# Mutating a minibinder against a PqqD family chaperone

The starting design is a 94-residue minibinder that lays a strand alongside a strand of its target and rests two helices against a neighbouring loop. The target is a PqqD family peptide modification chaperone from the TACK group, possibly just one domain of it. All structures and binding effects here are computed predictions rather than measurements.

Target: MRLFRRKKQEPTISREQLYAARPVRNPYLKWERKEGGEVVISVPRDRSRKANVLAKLSNLPEYRQVQLDKIGGEVWMYCDGTRTFKDVMEILQERHRLSGRESEISLSLYMRKLMEKKFLALMVLGEKKESL

Starting binder: MKKLKLKLIEEKKEGNKITAEFELDRDITLLELFKILNDYGLLTVDIDEDEEYFEKFYKNVSEDIALIGIDDDGNLITTRVEKKRLKIEIIKKN

Predicted complex (target, then binder):
């Protein structure tokens, strides 16, 4: 190993595992799809920054709305745990004329942002699921 | 119905990875696995049991399954359950 070998932060899971993982929406979030295809997610005001914020938000939950645009809303609908990341990637390639590399990068970044907001998670099934 | 109880079996740190393994006193549901992953405490929304999508979240996890998410510090967190063993793995970002 070289002293100058700059190593990108290791991917958290391999590409193979990512492709087989199934994005699944956080079941605790309420959301609705608009007629134009956008998705609006109702997110409780976040108290996670400091534990004592509870007193400042008072007695009632206050919600923020986060809107996903038409393409983001399309992806959101596919993330019901029944499709793999690869499945969603391929759908986007066909519908939006993206290259495999473009779709992988864009979808990966989008999924990461949604995961950071706790809007979805990746579900990984055990090793024996080849009989699909 | 009954409150889930966790018994710590093992905890270890290997570089930037922290792992904790627990024994469960019952099977857990997918919803409970999500709650362990998604520990906001503010999400007390009732899930509509009539919708087909949500039915799967009330069922016990029957086989090896993991949920991968990102915690509040940006670390990768994995919650994996197989039988009555729960493994939580946190991989810290650099």
């Amino acid at each position: 190993m070289r002293l100058f070998r700059r190593k990108k932060q290791e991917p958290t899971i391999s590409r193979e595992q990512l492709y087989a993982a199934r994005p699944v929406r956080n079941p605790y979030l309420k959301w609705e799809r608009k007629e134009g295809g956008e998705v609006v997610i109702s997110v409780p005001r976040d108290r996670s920054r400091k534990a004592n914020v509870l007193a400042k938000l008072s007695n009632l939950p206050e919600y923020r709305q986060v809107q996903l645009d038409k393409i983001g809303g399309e992806v959101w609908m596919y993330c019901d745990g029944t499709r793999t990341f690869k499945d969603v990637m391929e759908i986007l390639q066909e519908r939006h004329r993206l290259s495999g590399r473009e779709s992988e990068i864009s979808l990966s970044l989008y999924m990461r942002k949604l995961m950071e907001k706790k809007f979805l998670a990746l579900m990984v099934l055990g090793e024996k699921k080849e009989s699909l | 119905m009954k409150k889930l109880k966790l018994k710590l079996i093992e905890e270890k740190k290997e570089g930037n990875k922290i792992t904790a393994e627990f024994e469960l006193d019952r099977d857990i549901t997918l919803l409970e696995l999500f709650k362990i992953l998604n520990d906001y405490g503010l999400l007390t929304v009732d899930i509509d049991e009539d919708e087909e999508y949500f039915e799967k979240f009330y069922k016990n996890v029957s086989e090896d399954i993991a949920l991968i998410g990102i915690d509040d510090d940006g670390n990768l967190i994995t919650t994996r359950v197989e039988k009555k063993r729960l493994k939580i793995e946190i991989i810290k970002k650099n």

On binder strand 3, A66 and I68 form backbone hydrogen bonds with target V124 and L122, while I70 meets a target helix. Binder helices 1 and 2 cover target V24 to Y28. Each candidate is made from, and compared with, the working design, meaning the best so far.

## F34N, D46G and D71H

Binder F34, in helix 1, sits against target V24, N26, P27 and A121. Loop residue D46 grazes target K30, and strand residue D71 grazes target K118. The combination is predicted to be very harmful, leaving no reliable pose. Losing the aromatic ring is a plausible cause, though it isn't tested alone.

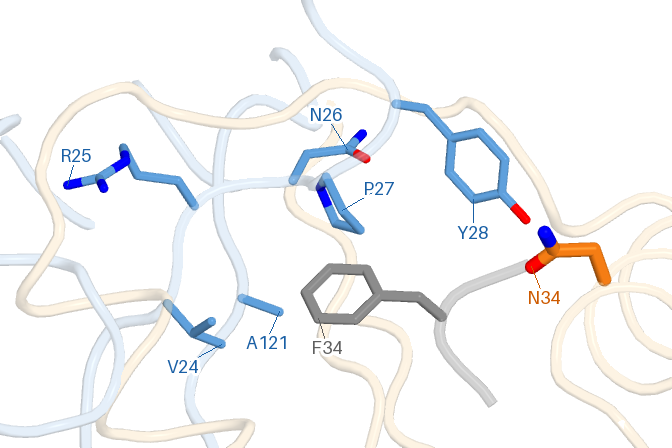
F34N is overlaid on the earlier pose, with the old side chain gray, the new one orange, and target residues including V24, P27 and A121 blue. Each close-up shows one of several predicted models, with close polar atoms joined by dashes; the description keeps to bonds found in a majority of the models.

## F57M and L67P

F57 in binder helix 2 touches target V24 and P27, and L67 in strand 3 lies against target M123. This pair is predicted to be severely harmful, with no dependable complex. Proline probably distorts the pairing strand, and losing the ring may add to the damage.

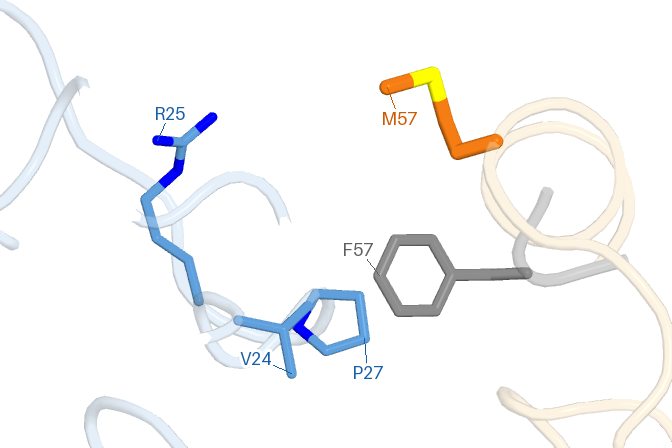
F57M is overlaid on the earlier pose beside target V24, R25 and P27.

## L67V and I70A

Both mutations shorten strand 3 side chains: L67 by target M123, and I70 by target R112, M115 and E116. The result is predicted to be very harmful, and the binder's placement becomes uncertain. Both replacements are nonpolar, which suggests that reach matters too.

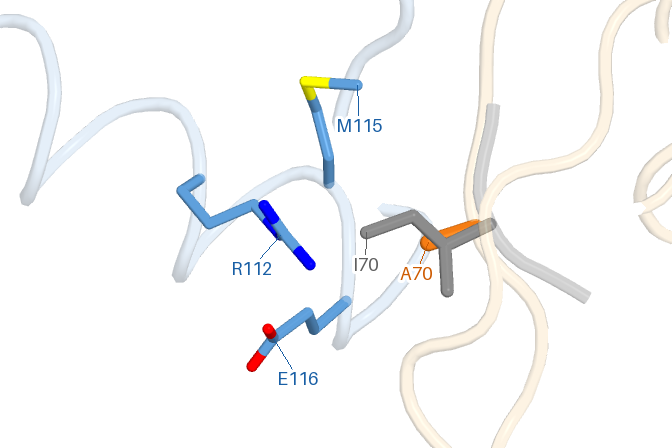
I70A is shown with target R112, M115 and E116.

## I70P and K93L

Besides meeting the target helix, binder I70 hydrogen-bonds through its backbone to target K118. K93, near the binder's end, only brushes target Q9. Together the mutations are predicted to be strongly harmful, and no trustworthy pose emerges. Proline restricts the backbone and lacks an amide hydrogen, making it the likelier culprit.

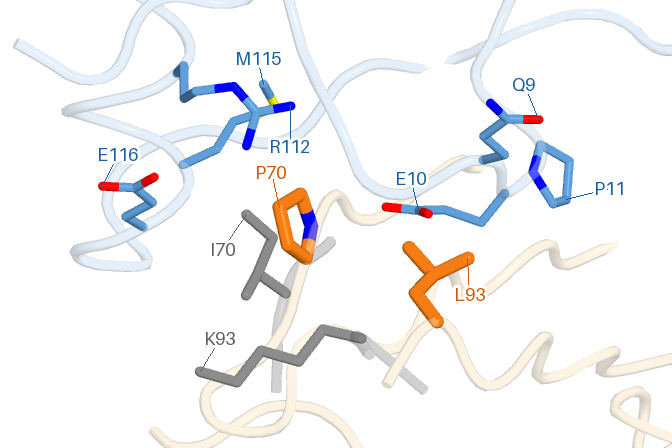
I70P and K93L appear with target Q9 to P11, R112, M115 and E116.

## L31D, F54Y and S62K

In the binder's helices, L31 touches target P27 and Y28, and F54 touches P27. Loop residue S62 has no steady partner. The set is predicted to be harmless but no better, so it isn't kept.

The pose shifts. D31 keeps the same neighbours, while Y54 reaches target K30 and W31 and hydrogen-bonds to the W31 backbone. Binder Y53 loses its hold on target R25, so gains and losses may cancel.

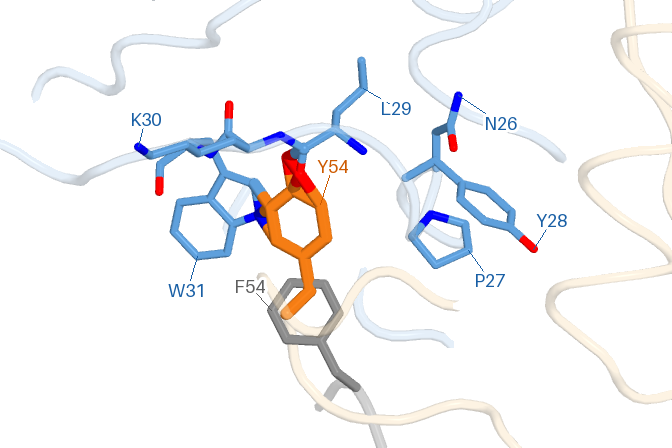
F54Y is shown near target P27, K30 and W31, with the old binder overlaid on the new pose.

## L43I, A66M and K93Y

Binder loop residue L43 rests on target Y28, A66 pairs with target V124, and K93 skims target Q9. The predicted effect is neutral, and the working design stays. I43 now meets target L29 and P44, and Y93 grazes target E10. M66 adds packing on V124 and keeps the backbone bond, perhaps why it is tolerated.

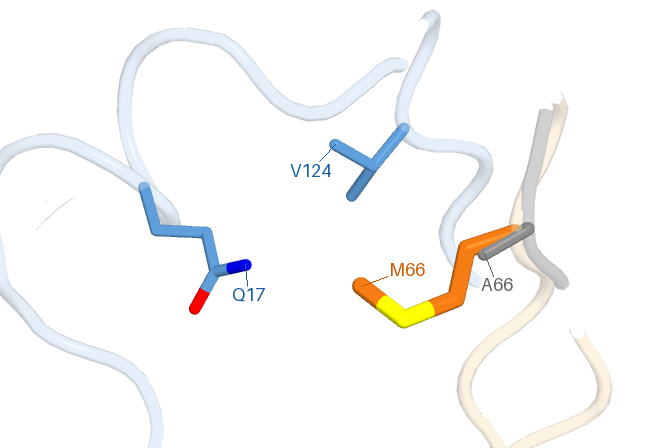
A66M is shown with target Q17 and V124.

## L67A and K93D

This candidate trims binder L67, which covers target M123, and reverses the charge of K93, which scarcely reaches target Q9. It is predicted to be very harmful, with no convincing pose. Since K93 is peripheral, lost leucine packing is the simpler explanation.

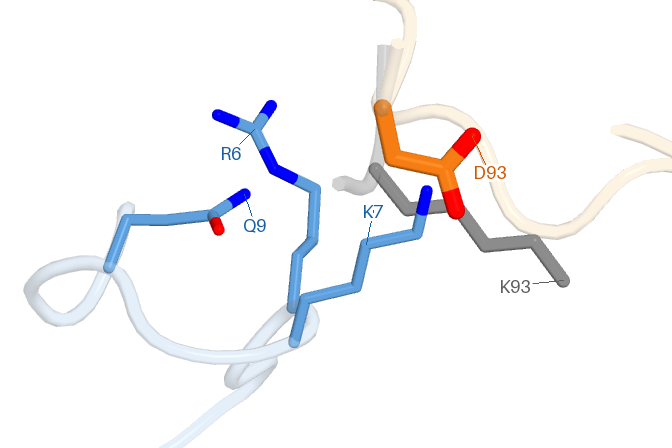
K93D appears with target R6, K7 and Q9.

## F34N, N38L and L67E

Binder F34 covers the patch around target P27, loop residue N38 touches target K118, and L67 meets target M123. Changing all three is predicted to be severely harmful, and the binder cannot be placed reliably. Putting polar groups into two hydrophobic contacts probably accounts for much of this.

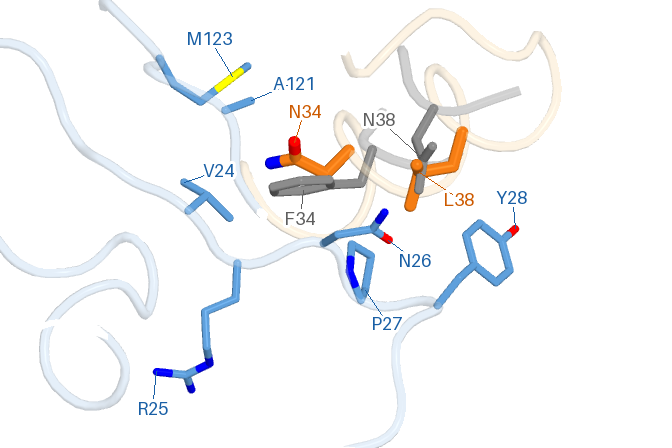
F34N and N38L are shown with target V24 to Y28, A121 and M123.

## A66W, I68W and I70N

Along binder strand 3, A66 and I68 pair with the target strand, I68 also leans on target V124, and I70 meets the target helix. These mutations are predicted to be very harmful, leaving the pose unresolved. The tryptophans may crowd the interface, while asparagine gives up nonpolar surface.

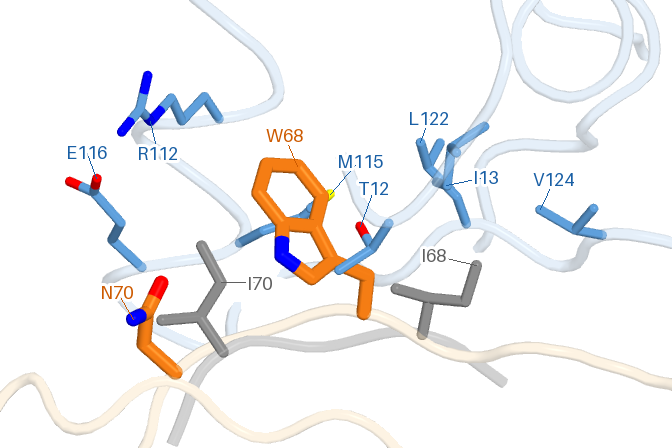
I68W and I70N appear among target residues including I13, M115, L122 and V124.

## L31Y, L67Q and I68F

Binder L31 lies on target P27 and Y28, while L67 and I68 contact target M123 and V124 respectively. A large harmful effect is predicted, with no credible pose. Polarity at 67 or extra bulk at 31 or 68 could each contribute.

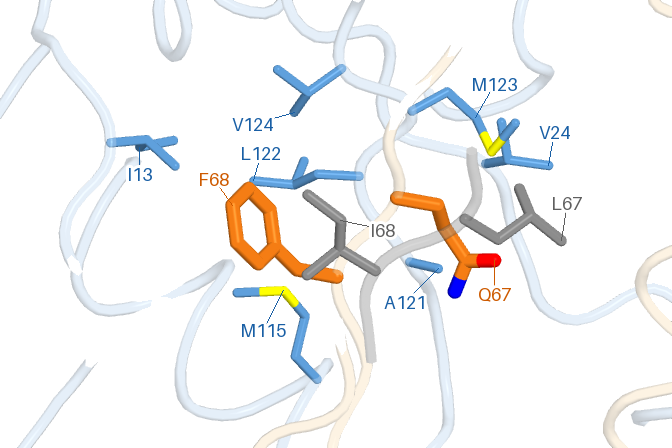
I68F and L67Q are shown with target residues including I13 and A121 to V124.

## L67F and G69P

In binder strand 3, L67 touches target M123, and G69 just reaches target M115. The pair is predicted to be strongly harmful and gives no reliable complex. Proline may disrupt strand pairing, so the effect of phenylalanine alone remains unknown.

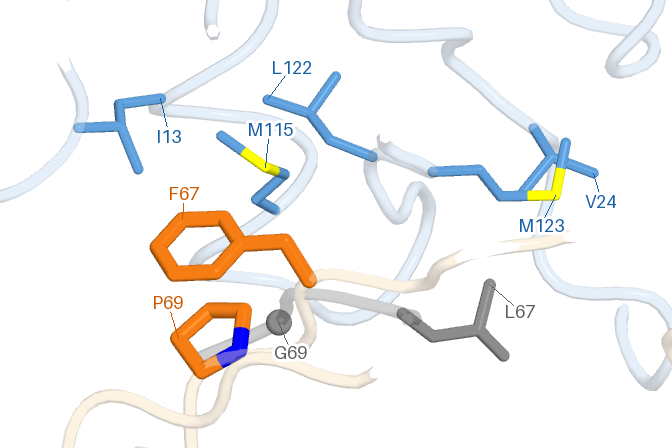
L67F and G69P appear with target I13, V24, M115, L122 and M123.

## E63D and I65D

Binder loop residue E63 has no lasting contact, and I65, early in strand 3, lies against target M123 and L125. These mutations are predicted to be helpful, and both enter the working design.

D65 stays against L125 and hydrogen-bonds to the backbone of target G126, which D63 grazes. Binder D64 loses its own backbone bond to G126. A short polar side chain may suit the spot where the target strand becomes a loop, although neither mutation is isolated.

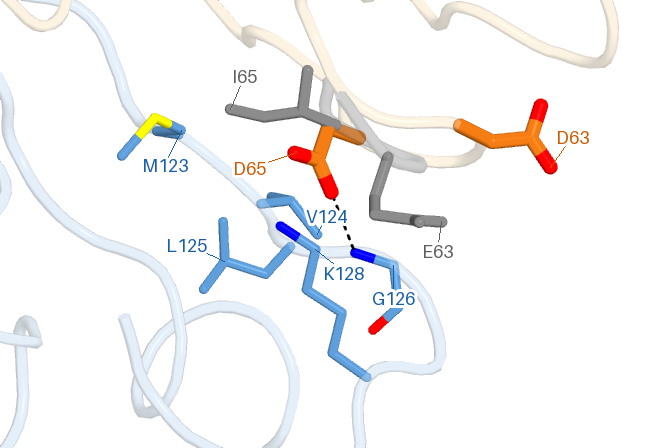
I65D and E63D are shown with target M123 to G126 and K128.

## F34V, D65P and L76E

Binder F34 covers the target's P27 patch, D65 bonds to target G126, and L76 in strand 4 touches target T12. The combination is predicted to be very harmful, with no dependable pose. Each could cost something: valine is smaller, proline cannot make aspartate's hydrogen bond, and glutamate charges a nonpolar position.

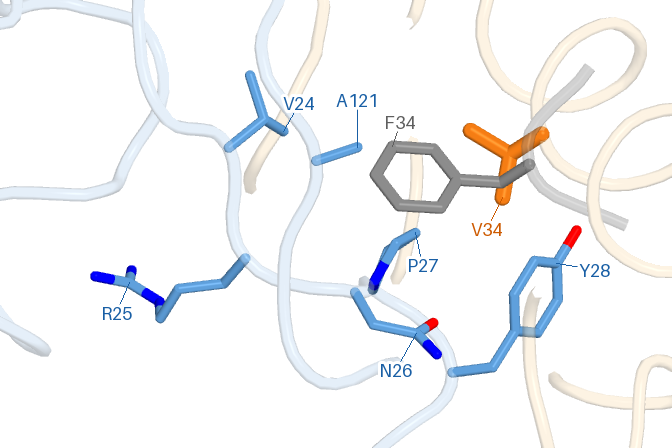
F34V appears with target V24 to Y28 and A121.

## L43A, T44P and I47E

All three lie in the loop between the binder's helices. L43 currently touches target P44, while T44 and I47 have no steady partners. The set is predicted to be helpful and is carried forward.

The new binder P44 rests on target Y28, A43 only brushes that ring, and E47 stays free. Binder Y40 gains contact with target V43 and a hydrogen bond to the target K117 backbone, although binder D46 loses a salt bridge to target K30. Proline may stiffen the loop in a useful shape, but the credit belongs to the whole set.

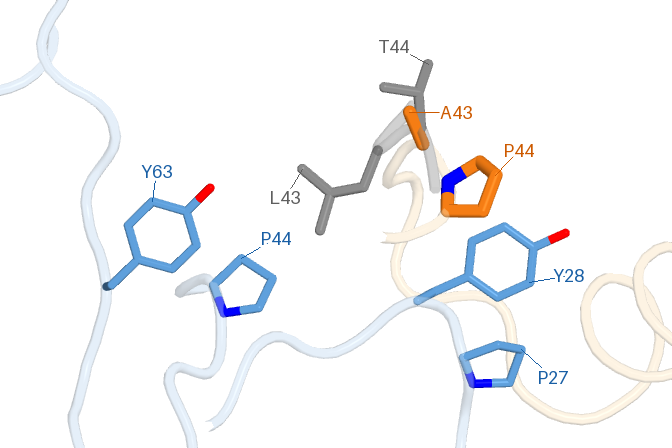
L43A and T44P are shown with target P27, Y28, P44 and Y63.

## F34W, Y53E and D64V

Binder F34 contacts target V24 to P27 and A121. Y53, in helix 2, bonds to the target R25 backbone and touches target D80, while D64 lies against target G126. This candidate is predicted to be very harmful.

W34 additionally reaches target Y28 and L120, and V64 meets target M123. However, the pose shifts, E53 has no steady contact, and binder Y40 leaves target L29, V43 and P44. The larger ring may displace the binder, and losing tyrosine may also matter.

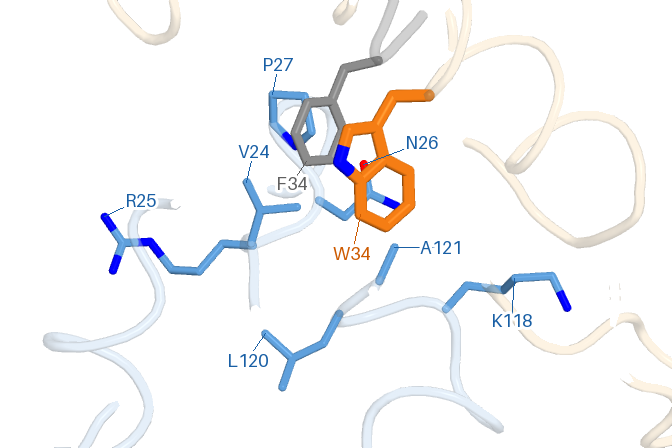
F34W appears with target V24 to P27, K118, L120 and A121.

## F34S, V45I and D65Y

Binder F34 sits on the target's P27 patch, and D65 bonds to target G126. Loop residue V45 shares a backbone hydrogen bond with P27 and lies along target Y28 to K30. The mutations are predicted to be severely harmful, leaving no trustworthy pose. Serine probably cannot fill the ring's space, though the bulkier replacements may interfere too.

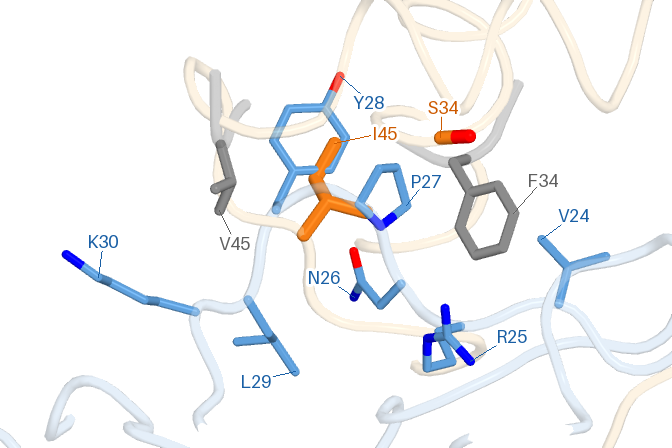
F34S and V45I are overlaid on the earlier pose beside target V24 to K30.

## E49V, Y53E and S62D

Binder loop residues E49 and S62 lack steady contacts, whereas Y53 engages target R25 and D80. The change is predicted to be harmful, though less so than the previous candidate. E53 disengages, and V49 and D62 merely skim target P27 and K129. Binder Y40 loses packing, and V45 loses its backbone bond. Glutamate seems a poor substitute for the tyrosine, but it is never tested alone.

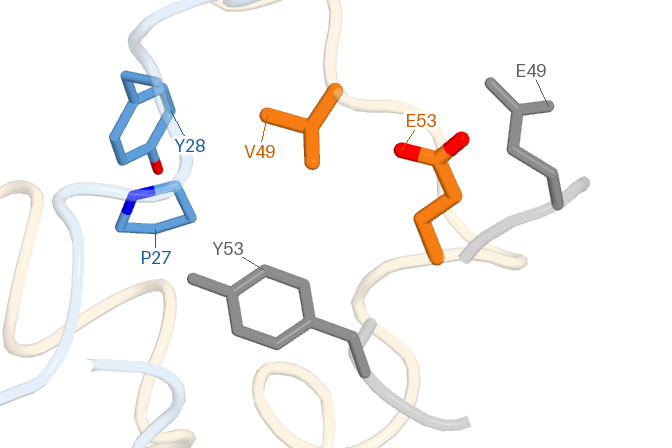
Y53E and E49V appear with target P27 and Y28, with the old binder overlaid on the new pose.

## P44V, E47Y and L67I

Binder P44 rests on target Y28, E47 has no regular partner, and L67 spans target A121 and M123. These mutations are predicted to be very harmful. V44 loses contact, Y47 only grazes target P27 and Y28, and I67 keeps M123 but not A121. Binder F34 and Y40 also lose some packing. A looser loop and isoleucine's different branching are both plausible causes.

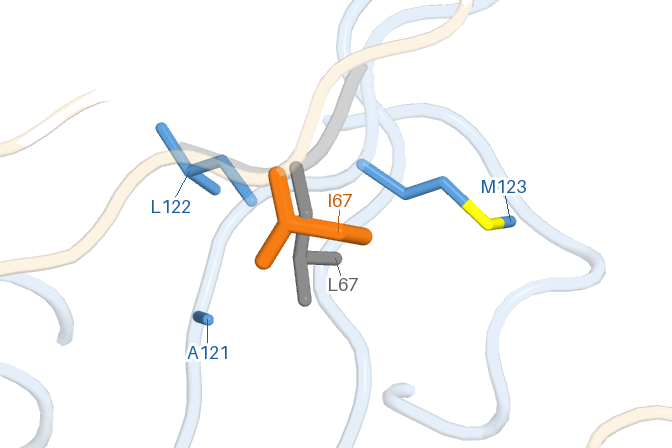
L67I is shown with target A121, L122 and M123.

## The resulting design and what the target favors

The best design carries L43A, T44P, I47E, E63D and I65D. It is predicted to be far better than the start, with a confidently modelled interface.

Final binder: MKKLKLKLIEEKKEGNKITAEFELDRDITLLELFKILNDYGLAPVDEDEDEEYFEKFYKNVSDDDALIGIDDDGNLITTRVEKKRLKIEIIKKN

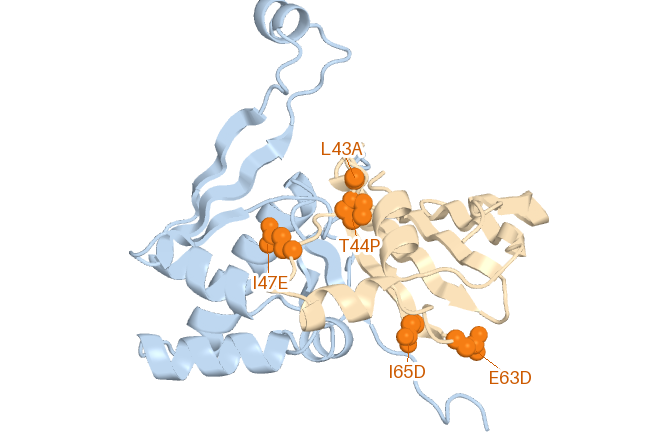
The whole complex shows the target in pale blue, the binder in pale orange and the mutated side chains as orange spheres.

The predictions favor a binder strand paired with target L122 and V124, carrying leucine at 67 against target A121 and M123, and isoleucines at 68 and 70. They also favor aromatic residues around target V24 to P27, especially binder F34, along with Y53 and F57. Every candidate replacing binder F34, L67 or I70 fares far worse, even with similar side chains, although each includes other mutations.

The predicted gains come at the edges: aspartates at binder 63 and 65 near target G126, and a loop carrying A43, P44 and E47 that puts proline against target Y28. The predictions argue against proline in the pairing strand, and against shrinking, enlarging or charging the central hydrophobic side chains.